Mutating a minibinder against cell division protein ZapA

The target is cell division protein ZapA from Alphaproteobacteria.

Target sequence: MAQVEIKINGRDYRIACEDGQETHLSNLATYLDEKVNELVEEVGQIGDTSLMVMAGLLITDELSDSREELKEARDDAARESQSAVDDTEERVATQIDAVSERVERLSAMLADG

Starting binder sequence: MSPSEKEEIIRKAMYAYVILMGLRKELRSLRRQMERNPGAKNKGLKRRMDELEARILALIAEAKNKIKELNAL

Structure prediction before any mutation:
């Protein structure tokens, strides 16, 4: 049984871990701290709880994006025999429309407050 | 403004900020998909992506300002 000391937004934490996991946890903590520092630059010191929630959501969104990107790469490889140019333009146009719809919903939500 | 109303506005702005950051990344990915296919020469799509990115950036700035202003009070 081991411990690793990590630092997030200037505050120290001690985390119990299995032997041999210290470097891995330190790397994870460094990544998290970088996201928190970016948030502080963008929105200020709004409190550790709020910062951790926002950083967690941003990281989870990155994971979701990475999983979808991997799935698309595997699907594209399977469909290699088709005319890719026309398909790409149609897919991109459809996805732009979806992003635009979400953007307008967020705009309405911000205006409501 | 009541503390409950202020808290709700901040939570909406935090949510919007996170989602808009994700949408900006998604748009960047769409731009790369177009660039990987040089035969896909669609000026209309490029313009639509540019306009949407500008819209996203403006909304991100609005969300950040709400978080900063309300949190500072």
């Amino acid at each position: 049984m081991a411990q690793v000391e990590i630092k997030i937004n200037g505050r120290d934490y001690r985390i119990a871990c299995e032997d041999g996991q210290e470097t891995h946890l330190s790397n994870l903590a460094t990544y998290l701290d970088e996201k928190v520092n970016e948030l502080v630059e963008e929105v200020g010191q709004i409190g550790d709880t709020s910062l951790m929630v926002m950083a967690g959501l941003l990281i989870t969104d990155e994971l979701s994006d990475s999983r979808e990107e991997l799935k698309e790469a595997r699907d594209d490889a399977a469909r290699e025999s088709q005319s890719a140019v026309d398909d790409t333009e149609e897919r991109v146009a459809t996805q732009i429309d979806a992003v635009s719809e979400r953007v307008e919903r967020l705009s309405a939500m911000l205006a409501d407050g | 403004m009541s503390p409950s109303e202020k808290e709700e506005i901040i939570r909406k702005a935090m949510y919007a900020y996170v989602i808009l950051m994700g949408l900006r990344k998604e748009l960047r990915s769409l731009r790369r998909q177009m660039e990987r296919n040089p035969g896909a020469k669609n000026k209309g799509l490029k313009r639509r992506m540019d306009e949407l990115e500008a819209r996203i950036l403006a909304l991100i700035a609005e969300a950040k300002n709400k978080i900063k202003e309300l949190n500072a009070l």

None of these binders has been made or assayed; all structures and binding effects are predictions.

1. The first trial makes A40T in the loop between the binder's two helices, where Ala40 rests against target Glu89. Predicted binding shows essentially no change from the starting design. Thr40 keeps that contact and also reaches target Val85, apparently to little benefit. The starting design remains the parent, the best design so far and the basis for the next trial.

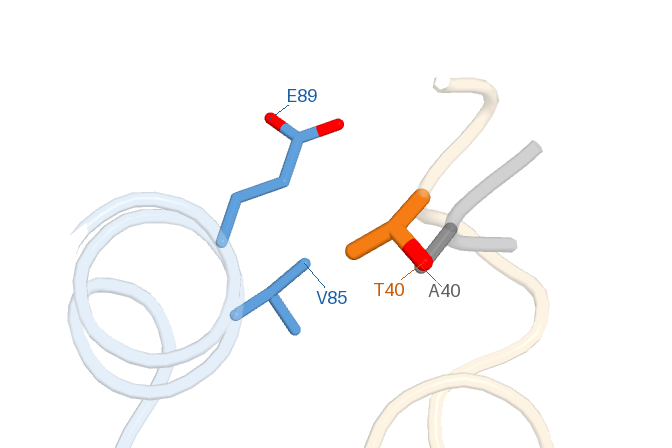
A40T beside target Val85 and Glu89, with the old side chain gray, the new one orange and target residues blue. The close-ups each come from a single predicted structure, whose polar contacts are dashed; some don't hold up in repeat predictions, and the text doesn't count them.

2. K12H, A13K and L23W alter binder helix 1. Lys12 touches target Met109 and forms a salt bridge with Asp112, Ala13 grazes target Leu110, and Leu23 lies against target Val99 and Arg102. The predicted verdict is an impaired binder, so the parent stays. Trp23 adds target Val103 and Leu106, but His12 has no stable partner, Lys13 makes only glancing contact, and binder Ile9 and Tyr15 lose their packing. These losses may outweigh the larger ring's gains.

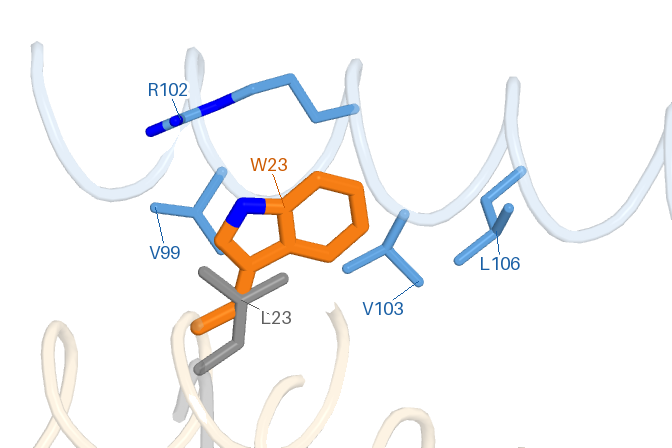
L23W with target Val99, Arg102, Val103 and Leu106.

3. R55A removes a helix 2 arginine that forms a salt bridge with target Glu104 and a hydrogen bond with Ser107. Under this mutation, computed affinity holds roughly steady, and the parent is retained. Ala55 only brushes target Val103, while binder Lys25 gains a salt bridge to target Asp65. The arginine's polar contacts may be worth little, as is common where water competes for them.

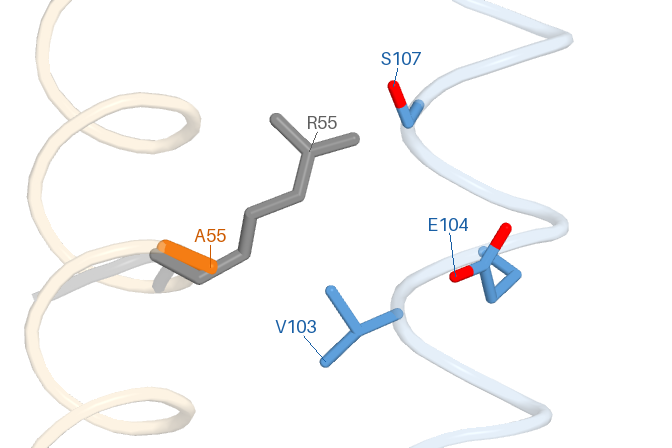
R55A with target Val103, Glu104 and Ser107.

4. L30T and M34K lie late in helix 1, where Leu30 contacts target Val92, Gln95 and Ile96, and Met34 also meets Val92. With both mutations, the binder is expected to bind about as tightly, and neither is kept. Thr30 gives up target Ile96 but hydrogen-bonds to Gln95, and Lys34 adds a salt bridge to target Glu89. Polar gains plausibly offset the reduced hydrophobic contact.

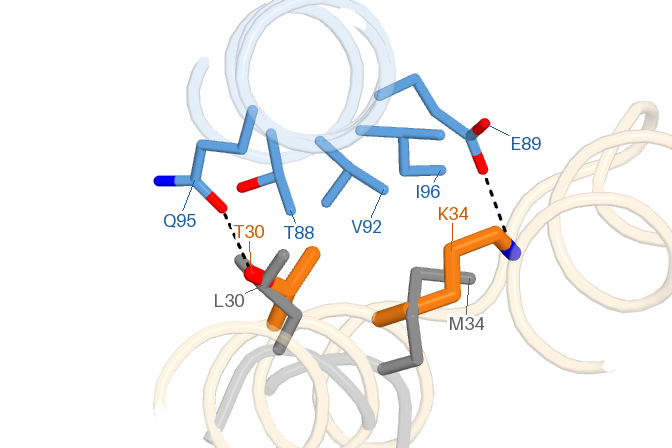
L30T and M34K with target Thr88, Glu89, Val92, Gln95 and Ile96.

5. E26D in helix 1 accompanies L52E and K66A in helix 2. Glu26 touches target Val99 and pairs with Arg102; Leu52 meets target Val99, Ser100 and Val103; Lys66 hydrogen-bonds to the target backbone at Leu110 and Gly113. The variant roughly keeps its predicted affinity and is set aside. Asp26 sits near the like charge of target Asp65, Glu52 hydrogen-bonds to target Ser100, and Ala66 makes no lasting contact. New interactions elsewhere, including a salt bridge from binder Arg32 to target Glu69, may compensate.

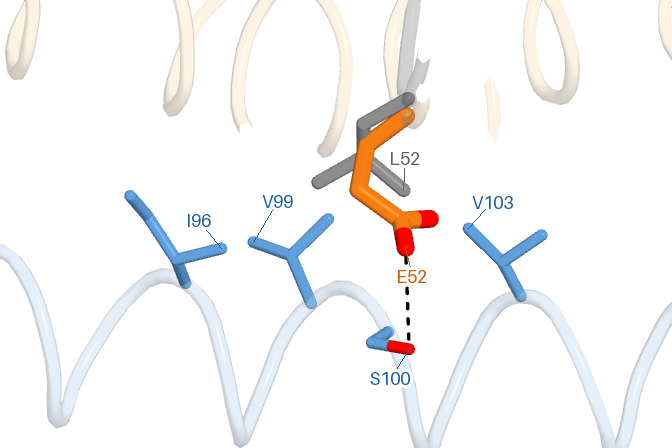
L52E with target Ile96, Val99, Ser100 and Val103.

6. Y17W replaces a helix 1 tyrosine lying against target Leu39, Glu42 and Met54. The prediction is an improvement on the parent. Trp17 contacts target Leu39, Val43 and Met54, and its broader ring probably suits this hydrophobic patch better. Binder Lys25 also gains bonds to target Asp61 and Asp65, although some packing is lost elsewhere. Y17W is carried forward.

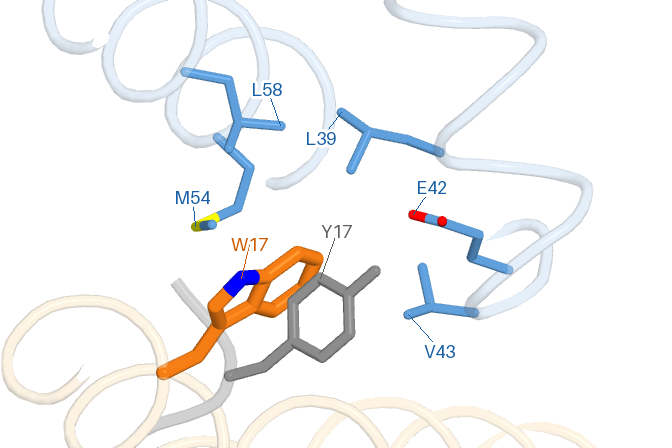
Y17W with target Leu39, Glu42, Val43, Met54 and Leu58.

7. I19Q and I67T introduce polar side chains where Ile19, in helix 1, touches target Leu106 and Ile67, in helix 2, touches target Val43. The computed verdict is a roughly equivalent binder, leaving the parent in place. Each new residue keeps its predecessor's partner, suggesting that neither contact strictly requires isoleucine in this parent.

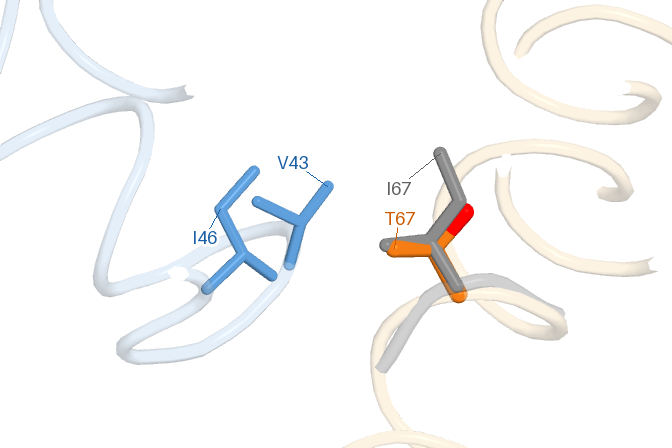
I67T with target Val43 and Ile46.

8. L23F and R28E in helix 1 come with L59I in helix 2. Leu23 contacts target Val99, Arg102 and Val103, Arg28 pairs with target Asp65, and Leu59 meets target Ser107. Under these mutations, predicted affinity goes down, and they are dropped. Phe23 and Ile59 keep the same partners, whereas Glu28 has no stable one. Reversing a charge beside an acidic surface is a likely cause, though the trial does not isolate it.

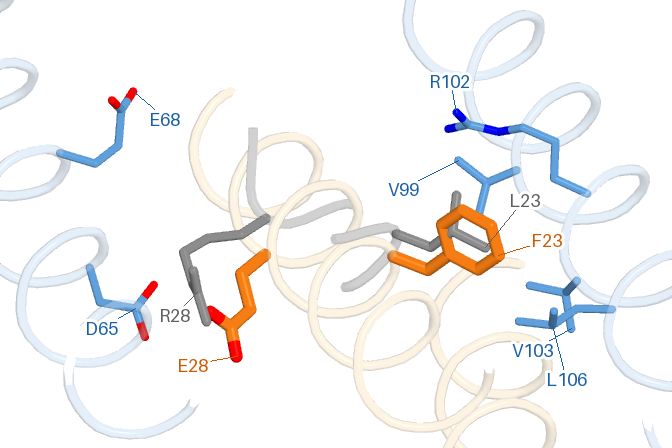
L23F and R28E with target Asp65, Glu68, Val99, Arg102, Val103 and Leu106.

9. A13K and E26Q change helix 1, where Ala13 grazes target Leu110 and Glu26 forms a salt bridge with target Arg102. With this pair, the binder is expected to bind far more tightly. Lys13 lies against target Val43 and hydrogen-bonds to its backbone, Gln26 rests on target Arg102 and Val103, and binder Ile10 gains target Ile46. The Val43 attachment may matter, since Lys13 lacks it in trial 2, but neither mutation can be credited alone. Both enter the parent.

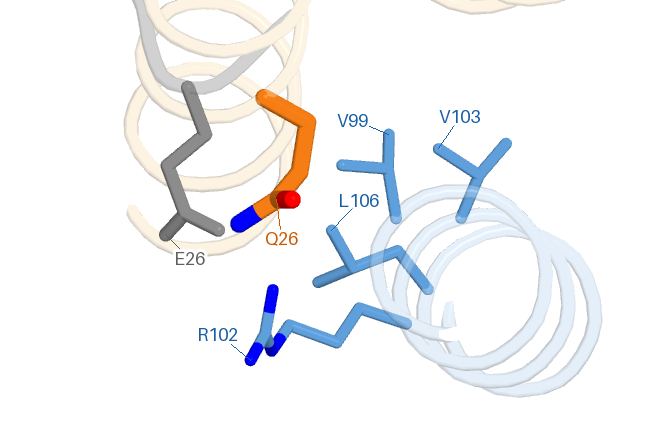
E26Q with target Val99, Arg102, Val103 and Leu106, the old binder overlaid on the new pose.

10. R32F and K66Q each remove a positive charge. Arg32, in helix 1, pairs with target Glu68 and Glu72 and touches Glu69; Lys66, in helix 2, bonds to the target backbone at Leu110 and Gly113. The variant suffers a large loss of predicted affinity and is discarded. Phe32 merely touches target Glu72, and Gln66 keeps only the Leu110 bond. The binder shifts, and its Lys13 leaves target Val43. Either lost charge could contribute.

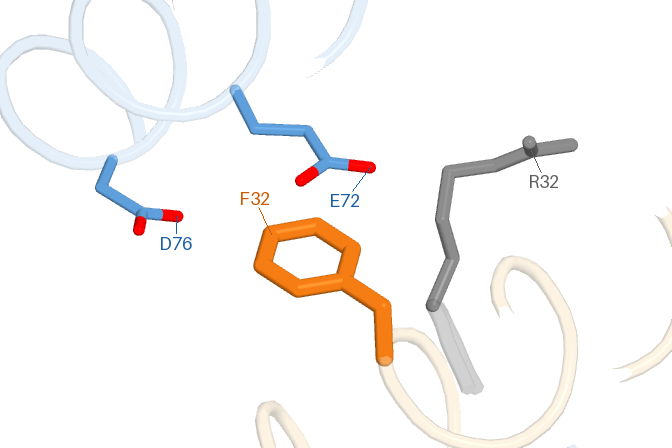
R32F with target Glu72 and Asp76, the old binder overlaid on the new pose.

11. G22Q, K25R and S29K follow one face of helix 1. Gly22 and Ser29 scarcely reach target Leu106 and Val99, respectively, while Lys25 pairs with target Asp61, Asp65 and Glu68 and hydrogen-bonds to Ser64. Modelled binding improves on the parent, and all three are adopted. Gln22 settles against target Leu106, Arg25 adds packing while preserving the lysine's bonds, and Lys29 reaches target Val99 and pairs with Glu68, despite the nearby positive Arg102. Together, the longer side chains probably fill gaps at the interface.

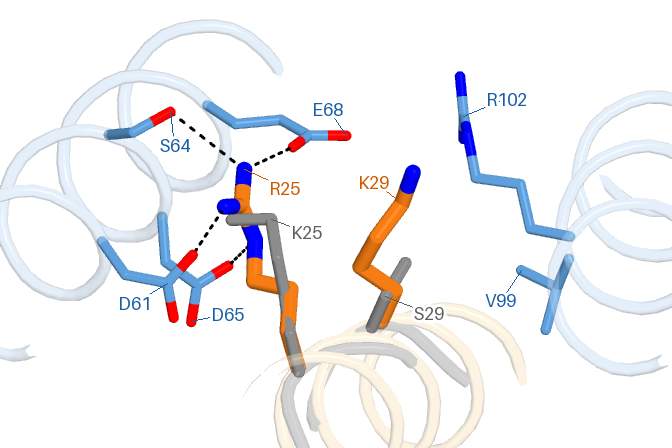
K25R and S29K with target Asp61, Ser64, Asp65, Glu68, Val99 and Arg102.

12. K29A and R32Y in helix 1 join N71R in helix 2. Lys29 contacts target Glu68 and Val99; Arg32 pairs with target Asp65 and Glu72 and touches Glu69; Asn71 meets target Val43 and the Glu42 backbone. The predicted verdict is a severely impaired binder, so the parent stands. Ala29 loses contact, Tyr32 only leans on target Glu72, and Arg71 bonds to the target's Ile46 backbone. The pose changes, separating binder Lys13 from target Val43. Lost salt bridges and the relocated backbone bond are both plausible causes.

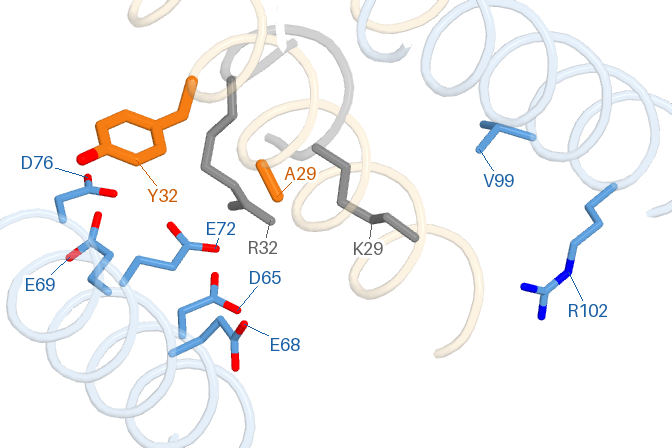
R32Y and K29A with target Asp65, Glu68, Glu69, Glu72, Asp76, Val99 and Arg102.

13. V18I, Q26E and K29S all fall in helix 1. Val18 brushes target Leu57, Gln26 contacts target Arg102 and Val103, and Lys29 meets target Glu68 and Val99. Under these mutations, computed affinity stays about level, and the parent is kept. Ile18 rests on target Leu57 and Glu26 regains the salt bridge to target Arg102, while Ser29 only grazes target Glu72. Neither Gln26 nor Lys29 appears indispensable to the binder, although gains may mask losses.

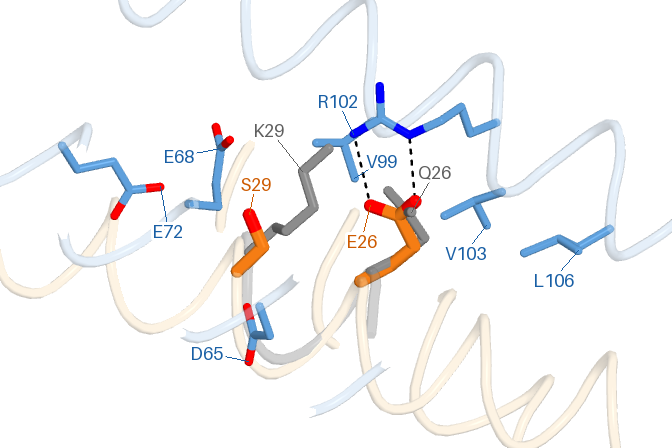
Q26E and K29S with target Asp65, Glu68, Glu72, Val99, Arg102, Val103 and Leu106.

14. R48K and E62S alter helix 2, where Arg48 pairs with target Asp97 and Glu62 touches target Leu110. With these mutations, the binder is expected to bind about as tightly, and neither is carried forward. Lys48 preserves the salt bridge and adds target Ile96, while Ser62 hardly reaches Leu110. Either positive residue seems adequate at position 48, and the packing at 62 is probably minor.

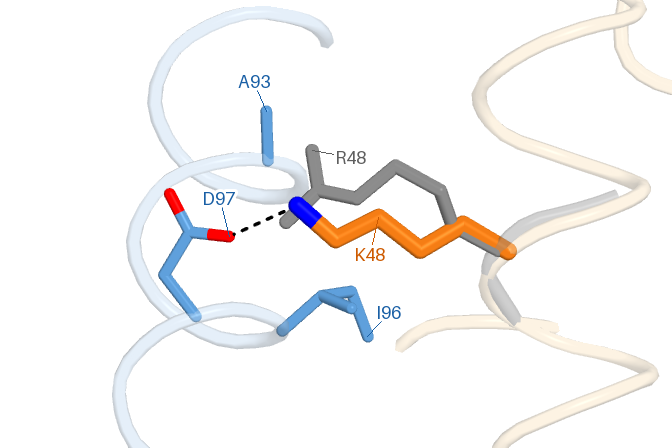
R48K with target Ala93, Ile96 and Asp97.

15. K66Q is now tried alone, replacing the helix 2 lysine that lies against target Leu110 and bonds to its backbone. The variant loses predicted affinity sharply and is rejected. Gln66 retains the hydrogen bond but not the packing, the binder shifts, and its Lys13 moves from target Val43 to Leu110 and Gly113. Lys66 may help hold this parent's pose, so K66Q could also explain trial 10. That role seems to depend on context, since the earlier parent tolerates K66A alongside other mutations in trial 5.

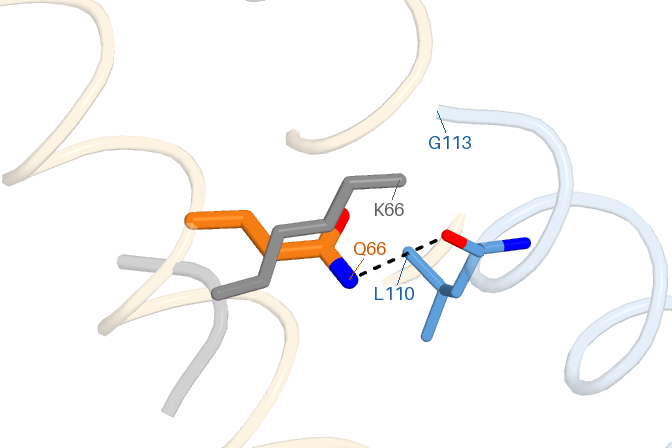
K66Q with target Leu110 and Gly113.

16. I19F replaces a helix 1 isoleucine that now contacts target Leu106, Met109 and Leu110. The prediction is a large regression from the parent, and the mutation is dropped. Phe19 retains only Leu106, while binder Ile10 and Lys13 lose target Ile46 and Val43, respectively. Because an earlier parent tolerates flexible glutamine here, the rigid ring's shape is a likely source of the disruption.

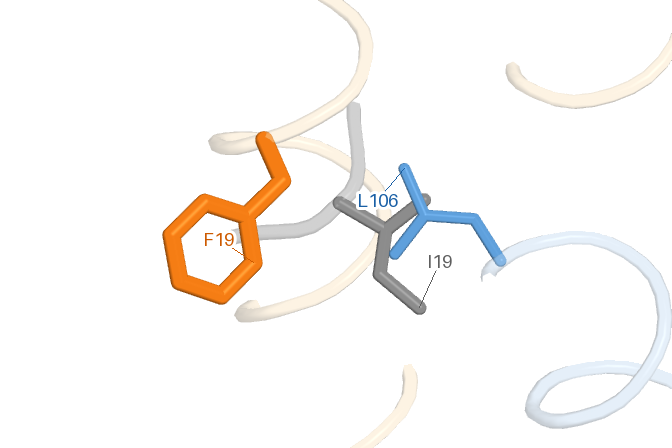
I19F with target Leu106, the old binder overlaid on the new pose.

The best design comes from trial 11. It carries A13K, Y17W, G22Q, K25R, E26Q and S29K, has a confidently modelled interface, and is predicted to bind far better than the starting binder.

Final binder sequence: MSPSEKEEIIRKKMYAWVILMQLRRQLRKLRRQMERNPGAKNKGLKRRMDELEARILALIAEAKNKIKELNAL

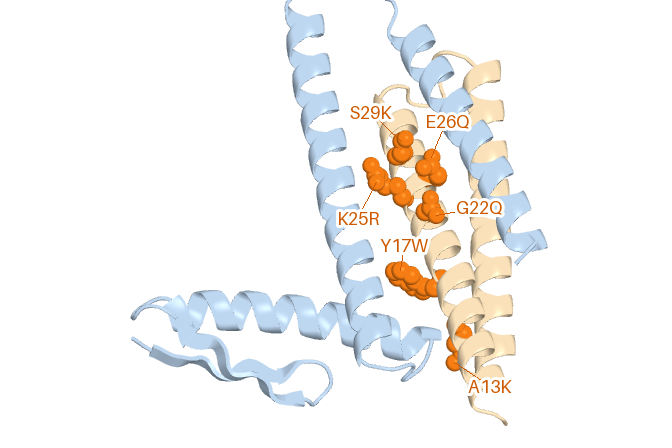
The final complex, with the target pale blue, the binder pale orange and side chains that differ from the start as orange spheres.

Against ZapA, the predictions favor a binder that combines hydrophobic packing with a positively charged stretch of helix 1. Binder position 17 prefers tryptophan to tyrosine against target Leu39, Val43 and Met54, and isoleucine at 19 suits target Leu106, Met109 and Leu110. Long, positive side chains at binder positions 25, 28 and 32 match the target's acidic run from Asp61 to Glu72. Binder Gln22 and Lys29 are favored as a group with Arg25, though 29 also accepts serine in another combination.

The predictions also favor lysines at binder positions 13 and 66, bonded to the target backbone at Val43 and Leu110, respectively. Every large predicted loss coincides with Lys13 leaving Val43, whether as cause or symptom. Binder positions 30, 34, 40, 48, 55, 62 and 67 tolerate the substitutions tried. The clearest things to avoid in the final binder are phenylalanine at 19 and glutamine at 66; combined mutations also argue, less directly, against an acid at 28 or an aromatic ring at 32.